A binder at this site had to match two kinds of chemistry at once. The mostly helical surface mixed leucines, methionines and aromatic rings with acidic, basic and amide side chains. Covering nonpolar groups is generally favorable, but polar groups that lose their water need new partners in return. The target was an ancillary SecYEG translocon subunit from Pseudomonadota.

Target sequence: MIMAENDKLLGVHVAEDDDAQRLRVWWKKNGMGIVAGVAIGILGVGGFKGWQAYTENRALSASDVFQEMLAYDESGAIERASNSAQILIKDYRATPYGDLAYLMIAKLAKQKGDLSNAMEALTNVMTKSKDPAMGQLARLRLSQVKLLAGDLERAHELATTDDVGGFESEFSEILGDVLLAQHKYSDAAEAFDRALQALAPASSSRALLTSKRNYARSVGNNQ

The starting design was an 84-residue minibinder with three helices: DDDDDDDDELLKKYEKRFKKVAKKISKKKKKDDDDDDDDDDEDKKIKKIAKKGARIQLALKKGGKKLSDKSTLNAIANLLGWGA

The predicted pose of the binder on its target:
């Protein structure tokens, strides 16, 4: 009569103690790894969010300097616009505004006839930008500057690229302009036709581009 | 669909911020040059500059993920509209 009651209580007690002890042993064996994994996860998320906030704050600071650059350029204060661009290059080069500052420097240099400085700035963006669209915009502008400088071979090379980055009409137009300068009038007309086909329907550029195409056709037909 | 409303709200926010910057620059120029242009013309210039900057700021924020929009690429190209 004494044995039966003790066996039931011991069985239940041993089973609960055994489950709890297995959990405690498991935790001692595996708990440091779980804590380390959770800590690494928290630090990873915290590090990512901290980096994201840092890059956004720098972009906001750069955007104010960039807006000053735009305002000075629009007002004709060229030296002050250049100074704002230099701040972006010096202090915010890693932001997208660094690329835009180089493009502004190239514009200002071209306006002064300083084609060497314009080429240097555009080459920096074309070769070092982390944004392919910025690189292709710089390539397009560098082709235009090479054409202005009379370096038709380099202008032609720059105008012919497989990756136009959404500038298909613009690349086809500059290629047409270069081909005109090379006296390749039929090829120029074809390039201008491609530029017209890629041009947005309501673009204000359509009339001038059509005139270039018609001129190239007219001269090519008379040859 | 619903992302267009968020973009419009950001554009208005950036435009407002950049109007303040442009007005500050305009006041500096008036002080130096004694320029007496019409206030309507100056306000239109301020709005134009701020709108340009806001479009570019929005484009660059979205471009941190990918540039995929012709309007974005056109805004960048227009910034550099050097005699084209």
């Amino acid at each position: 009569m004494i044995m039966a009651e003790n066996d039931k209580l011991l069985g239940v007690h041993v089973a609960e103690d055994d489950d709890a002890q297995r959990l405690r042993v498991w935790w001692k064996k595996n708990g440091m790894g779980i804590v380390a994994g959770v800590a690494i996860g928290i630090l990873g998320v915290g590090g990512f969010k901290g980096w994201q906030a840092y890059t956004e704050n720098r972009a906001l600071s750069a955007s104010d300097v960039f807006q000053e650059m735009l305002a000075y350029d629009e007002s004709g204060a060229i030296e002050r616009a250049s100074n704002s661009a230099q701040i972006l290059i010096k202090d915010y080069r890693a932001t997208p505004y660094g690329d835009l500052a180089y493009l502004m420097i190239a514009k200002l240099a071209k306006q002064k006839g300083d084609l060497s400085n314009a080429m240097e700035a555009l080459t920096n963006v074309m070769t070092k930008s982390k944004d392919p669209a910025m690189g292709q915009l710089a390539r397009l502008r560098l082709s235009q500057v090479k054409l202005l400088a009379g370096d038709l071979e380099r202008a032609h090379e720059l105008a012919t690229t497989d990756d136009v980055g959404g500038f298909e009409s613009e690349f086809s137009e500059i290629l047409g302009d270069v081909l005109l300068a090379q006296h390749k009038y039929s090829d120029a007309a074809e390039a201008f036709d491609r530029a017209l086909q890629a041009l947005a329907p309501a673009s204000s550029s359509r009339a001038l581009l059509t005139s270039k195409r018609n001129y190239a056709r007219s001269v090519g037909n008379n040859q | 669909d619903d992302d267009d409303d968020d973009d419009d709200e950001l554009l208005k926010k950036y435009e407002k911020r950049f109007k303040k910057v442009a007005k500050k620059i305009s006041k500096k120029k008036k002080k130096d040059d004694d320029d007496d242009d019409d206030d309507d013309d100056e306000d239109k210039k301020i709005k134009k500059i701020a709108k340009k900057g806001a479009r570019i700021q929005l484009a660059l924020k979205k471009g941190g993920k990918k540039l995929s929009d012709k309007s974005t690429l056109n805004a960048i190209a227009n910034l550099l509209g050097w005699g084209a």

All structures and changes in binding came from computational prediction, with nothing measured at the bench. Each mutant was made from, and compared with, the best design so far, called the parent.

## Mutant 1: G53N/L79D

G53N/L79D left predicted affinity about the same, and the parent was kept. In binder helix 2, Gly53 had only grazed target Gln67 and Leu70, whereas asparagine rested against both. In helix 3, Leu79 had lain against target Phe66, Leu70 and Leu100, a nonpolar patch where aspartate found no stable partner. The binder also shifted, so gains and losses across the interface may have cancelled.

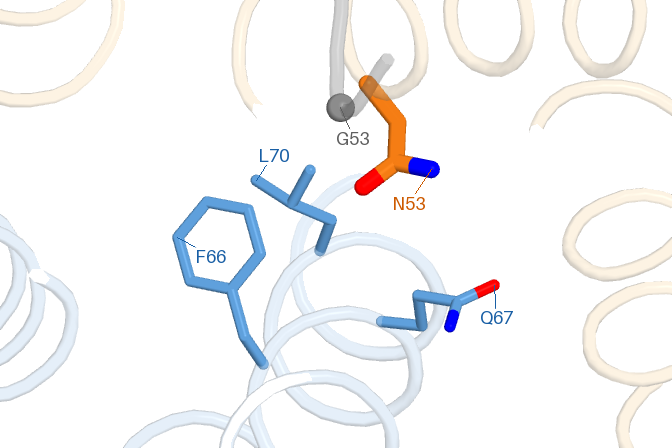
G53N is shown with target Phe66, Gln67 and Leu70, with the old residue in gray, the new side chain in orange and the target residues in blue. Only one of the repeated predictions is pictured each time, with dashes for its possible hydrogen bonds; the text goes by what most predictions agree on, which may be fewer bonds.

## Mutant 2: K29R/I56R/Q57E

Predicted affinity fell sharply with K29R/I56R/Q57E, which was discarded. In the parent, Lys29 of helix 1 hydrogen-bonded to the backbone of target Ser75. On helix 2, Ile56 touched target Phe66 and Gln57 hydrogen-bonded to target Tyr97. The mutant could not be placed reliably. Putting two charges beside aromatic rings may have been costly, but no replacement could be singled out.

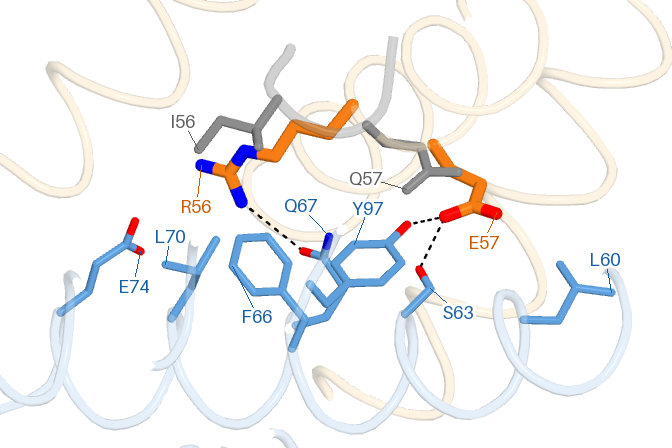
I56R and Q57E appear with target residues including Phe66, Leu70 and Tyr97.

## Mutant 3: K61L/L73Y

K61L/L73Y ranked about level with the parent and was not retained. Binder position 61, in helix 2, made no lasting contact with either side chain. In helix 3, Leu73 had touched target Gly166 and Phe167. Tyrosine kept the Phe167 contact, reached target Ala133 and Met134, and hydrogen-bonded to target Asp131. The added contacts brought no evident benefit, perhaps because the new bond merely replaced bonds to water.

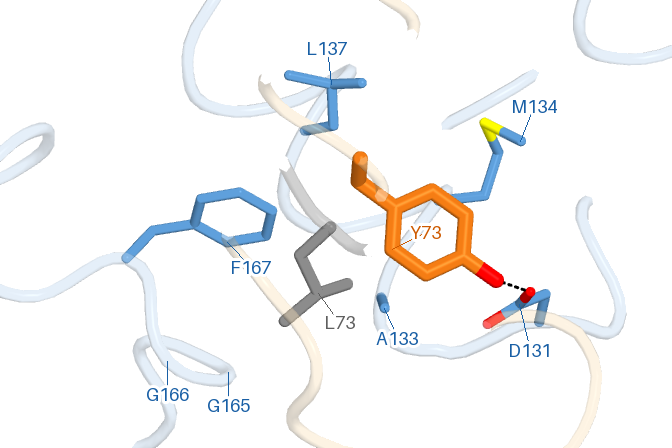
L73Y is drawn with target residues including Asp131, Ala133, Met134 and Phe167.

## Mutant 4: G53P/L80I

G53P/L80I ranked lower and was dropped. Binder Gly53 had sat at the edge of target Gln67 and Leu70, while Leu80 in helix 3 met target Leu103. No dependable arrangement emerged for the mutant. Proline lacks the backbone hydrogen used in helical bonding and may have distorted helix 2, although the different branching of isoleucine could also have contributed.

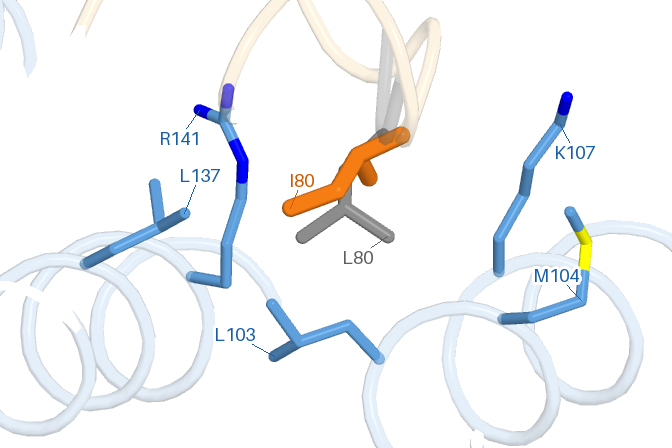
L80I is shown with target Leu103, Met104, Lys107, Leu137 and Arg141.

## Mutant 5: V21I/A59P

With V21I/A59P, predicted affinity decreased greatly, so the parent stayed. Val21 of binder helix 1 had fitted against target Gln67 and Glu68, while binder Ala59 had no regular partner. The mutant's position on the target was uncertain. A proline within helix 2 was again a plausible cause, since a residue can support an interface without touching it, but crowding by the larger isoleucine was not excluded.

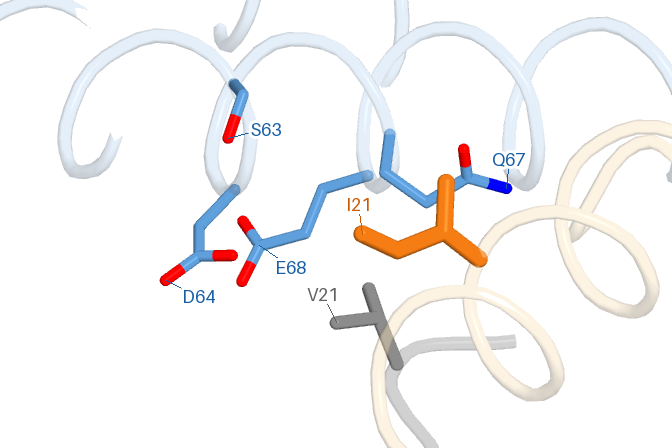
V21I is overlaid on the parent's pose beside target Ser63, Asp64, Gln67 and Glu68.

## Mutant 6: F18I/I56F

F18I/I56F ranked far lower and was set aside. In the parent, Phe18 of helix 1 lay against target Ser63 and Gln67, and Ile56 of helix 2 against target Phe66. The mutant gave no trustworthy complex to inspect. Both replacements preserved nonpolar character, which suggested a problem of shape or size at one or both positions.

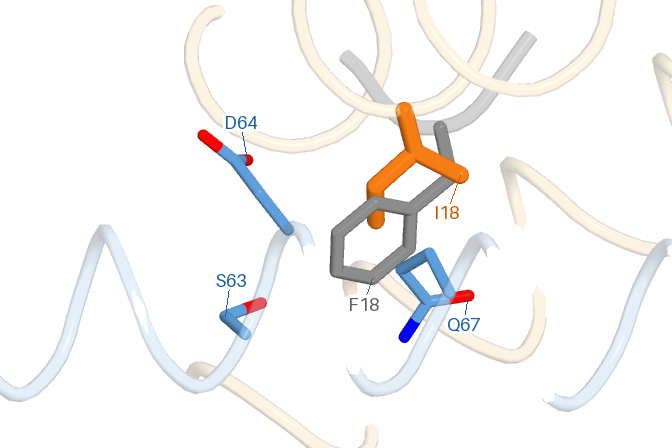
F18I appears beside target Ser63, Asp64 and Gln67.

## Mutant 7: I49V/A84P

Predicted affinity rose with I49V/A84P, which became the parent. In binder helix 2, valine kept isoleucine's contacts with target Leu70, Ala71 and Glu74, along with the backbone hydrogen bond to target Gln67. At the binder's last position, neither alanine nor proline engaged the target consistently. The contacts did not explain the gain.

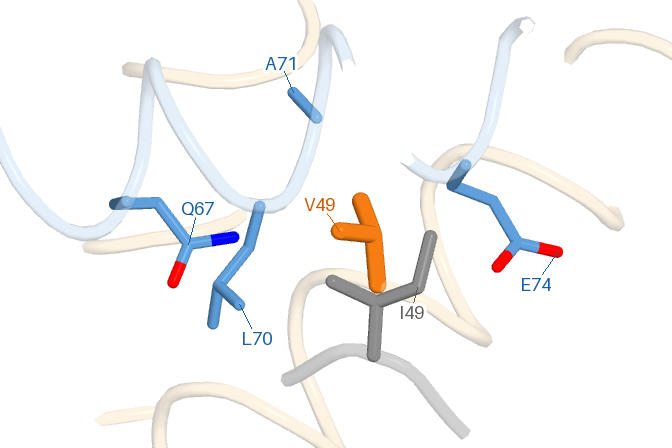
I49V is drawn with target Gln67, Leu70, Ala71 and Glu74.

## Mutant 8: Q57H

Q57H increased predicted affinity and was carried forward. Gln57 in binder helix 2 had hydrogen-bonded to target Tyr97. Histidine preserved that bond and also pressed against target Leu60, Ser63 and Tyr97, while binder Arg17 gained a contact with target Leu60. The gain belonged to this single replacement, probably because the imidazole ring supplied a flat packing surface as well as a polar group.

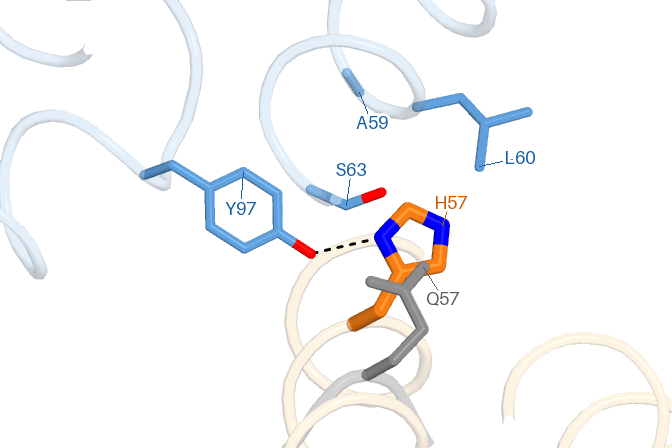
Q57H is shown with target Ala59, Leu60, Ser63 and Tyr97.

## Mutant 9: K70V/L79A

Predicted affinity held roughly steady with K70V/L79A, and the parent remained. In binder helix 3, Lys70 had formed a salt bridge with target Glu170 and a hydrogen bond to the backbone of target Gly166; valine simply touched that glycine. Shortening binder Leu79 removed its contacts with target Phe66, Leu100 and Met104. Binder Leu80 now reached target Phe66, so a neighbor may have compensated in part.

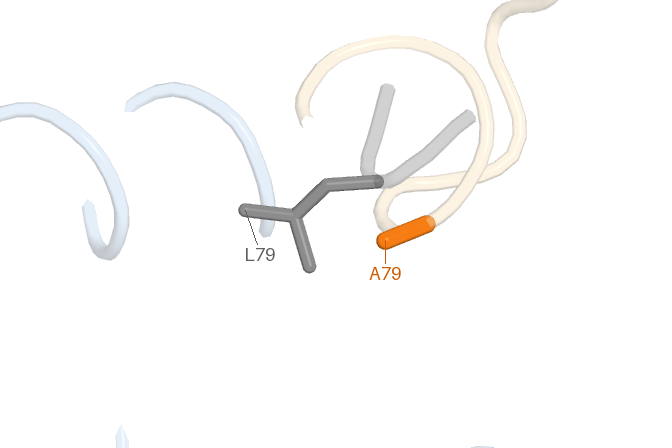
L79A is shown with the parent overlaid on the new pose and no target residue near enough to draw.

## Mutant 10: R17N

R17N caused a large fall in predicted affinity and was rejected. Arg17 in binder helix 1 had formed a salt bridge with target Asp64 and leaned on target Leu60. The shorter, neutral asparagine lost both and only brushed target Gln67. Elsewhere, binder His57 lost its packing against target Tyr97. Arginine's charge and reach together appeared to secure this part of the interface.

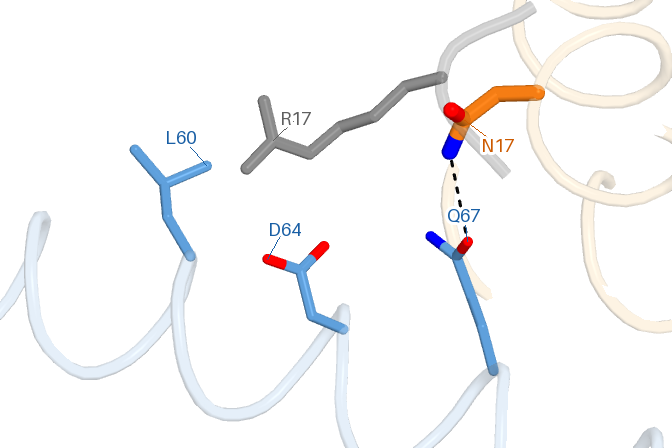
R17N appears with target Leu60, Asp64 and Gln67.

## Mutant 11: K28S/D32W

K28S/D32W ranked about the same and was not adopted. In binder helix 1, Lys28 had skimmed target Tyr72 and Arg80, and serine made no persistent contact. Binder Asp32 had formed a salt bridge with target Arg80, and tryptophan lay against that arginine instead. Aromatic rings can associate favorably with cations, so one interaction may have substituted for another.

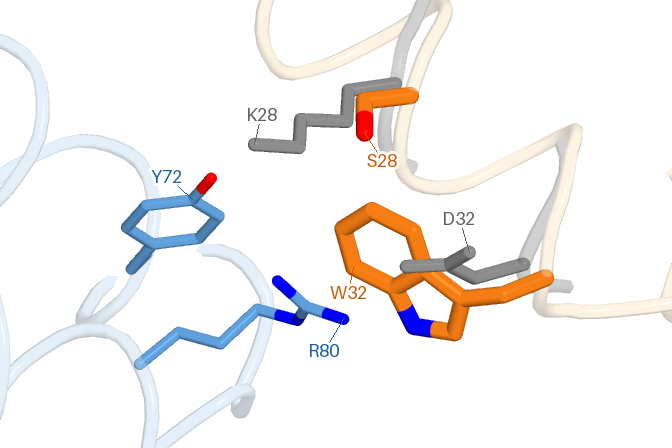
K28S and D32W are drawn with target Tyr72 and Arg80.

## Mutant 12: L80K/W82H

L80K/W82H made little difference to predicted affinity, leaving the parent in place. Binder Leu80 had contacted target Leu103, Leu137 and Arg141; lysine kept only the arginine contact, bringing like charges together. Trp82, in the binder's terminal loop, had nestled among target Ala106, Lys107, Lys110, Arg141, Gln144 and Val145, whereas histidine scarcely reached target Gln111. These changes looked unfavorable, and the contacts did not account for their being tolerated.

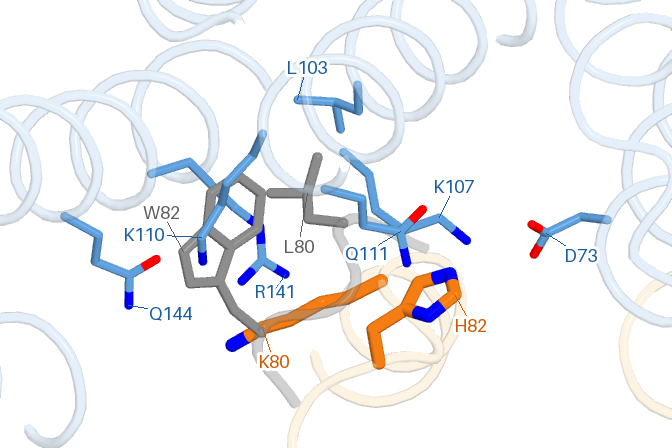
L80K and W82H are shown with target residues including Leu103, Lys107, Gln111 and Arg141.

## Mutant 13: A22T/K29E

A22T/K29E ranked higher and became the parent. Both replacements lay in binder helix 1. Ala22 had lacked a stable contact, but threonine hydrogen-bonded to target Gln67. Binder Lys29 had by now only a glancing contact with target Ser75, whereas glutamate settled against target Tyr72 and Arg80 and formed a salt bridge with the latter. Either new pairing, or both, could have produced the gain.

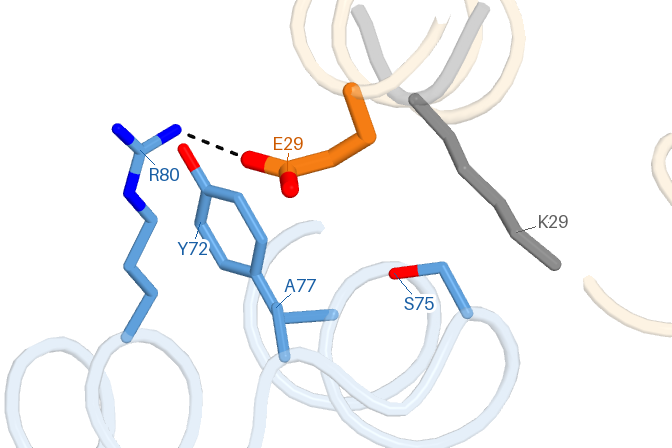
K29E appears with target Tyr72, Ser75, Ala77 and Arg80.

## Mutant 14: G83W

After G83W, predicted affinity was essentially unchanged, and glycine was kept. Gly83 in the binder's terminal loop had no consistent partner, while tryptophan touched target Gln144. So near the chain end, the cost of ordering a mobile residue may have offset the contact.

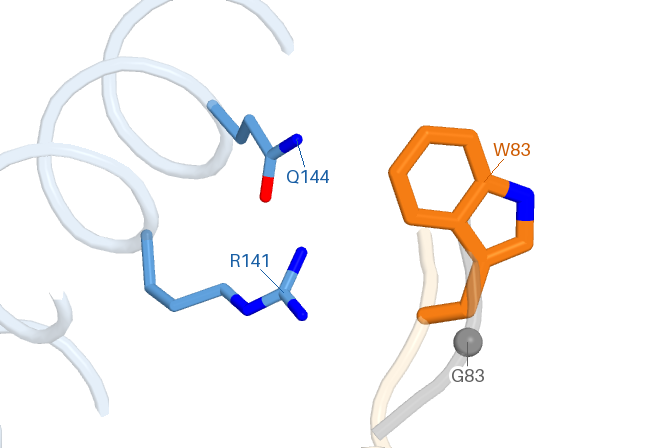
G83W is drawn beside target Arg141 and Gln144.

## Mutant 15: F18A/K52A/G83M

F18A/K52A/G83M ranked alongside the parent and was not taken further. At binder position 18, alanine kept the contact with target Gln67 but lost target Ser63. Trimming Lys52 in helix 2 removed its contact with target Leu70, and binder position 83 stayed unengaged. A new salt bridge between binder Lys61 and target Glu56 may have helped balance the losses. In this combination, the binder did not need the Phe18 ring.

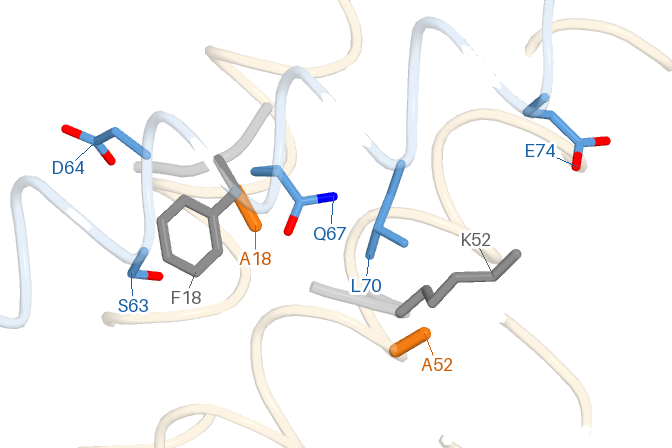
F18A and K52A are shown with target residues including Ser63, Gln67 and Leu70.

## Mutant 16: H57R/L67M/K70A

Predicted affinity increased with H57R/L67M/K70A, and all three replacements were kept. At binder position 57, arginine gave up histidine's hydrogen bond to target Tyr97 but lay against that residue and formed a salt bridge with target Glu56. In the loop before helix 3, Leu67 had touched target Asp131, and methionine met target Pro132 instead.

Binder Ala70 lost lysine's salt bridge to target Glu170 while fitting against target Gly166 and Phe167. Nearby, binder Ser68 gained a hydrogen bond to target Asp131, and binder Asn74 reached target Phe167. The benefit may have come from the new charge pair, a closer fit to the target's loops, or both.

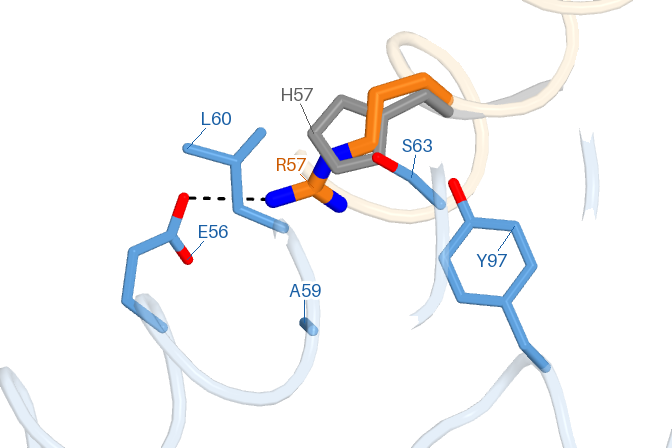
H57R appears with target residues including Glu56, Ser63 and Tyr97.

## The final design and the target's preferences

Mutant 16 was the best design overall. It ranked far higher than the start, had a confidently predicted interface, and carried A22T/K29E/I49V/Q57R/L67M/K70A/A84P.

Final sequence: DDDDDDDDELLKKYEKRFKKVTKKISKKEKKDDDDDDDDDDEDKKIKKVAKKGARIRLALKKGGKKMSDASTLNAIANLLGWGP

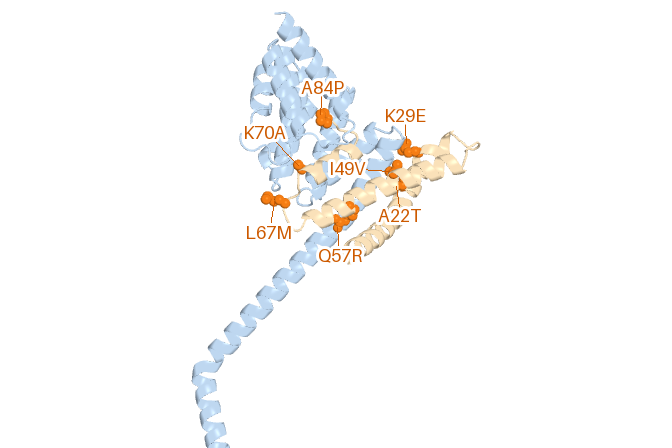
The final complex is shown with the target in pale blue, the binder in pale orange and side chains that differ from the start as orange spheres.

The predictions most clearly favored a long, positive side chain at binder position 17, facing target Asp64. At binder position 57 they favored one that combined packing against target Tyr97 with a polar interaction: histidine helped alone, and arginine belonged to a still better combination. Threonine at 22 and glutamate at 29, facing target Gln67 and Arg80, were favored as a pair.

Nonpolar binder residues supplied much of the remaining modelled interface: Val21 and Ile25 on helix 1, Val49 at target Leu70, Ile56 at target Phe66, and Leu60 at target Pro96 and Tyr97. Binder Leu79, Leu80 and Trp82 proved replaceable in the combinations tried, despite their contacts, and mutants with added aromatic bulk at 32, 73 or 83 gained nothing evident.

The predictions argued against a short, neutral replacement for binder Arg17. Less certainly, because other replacements accompanied them, they also disfavored proline within helix 2, arginine or phenylalanine at binder position 56, and a negative charge at 57.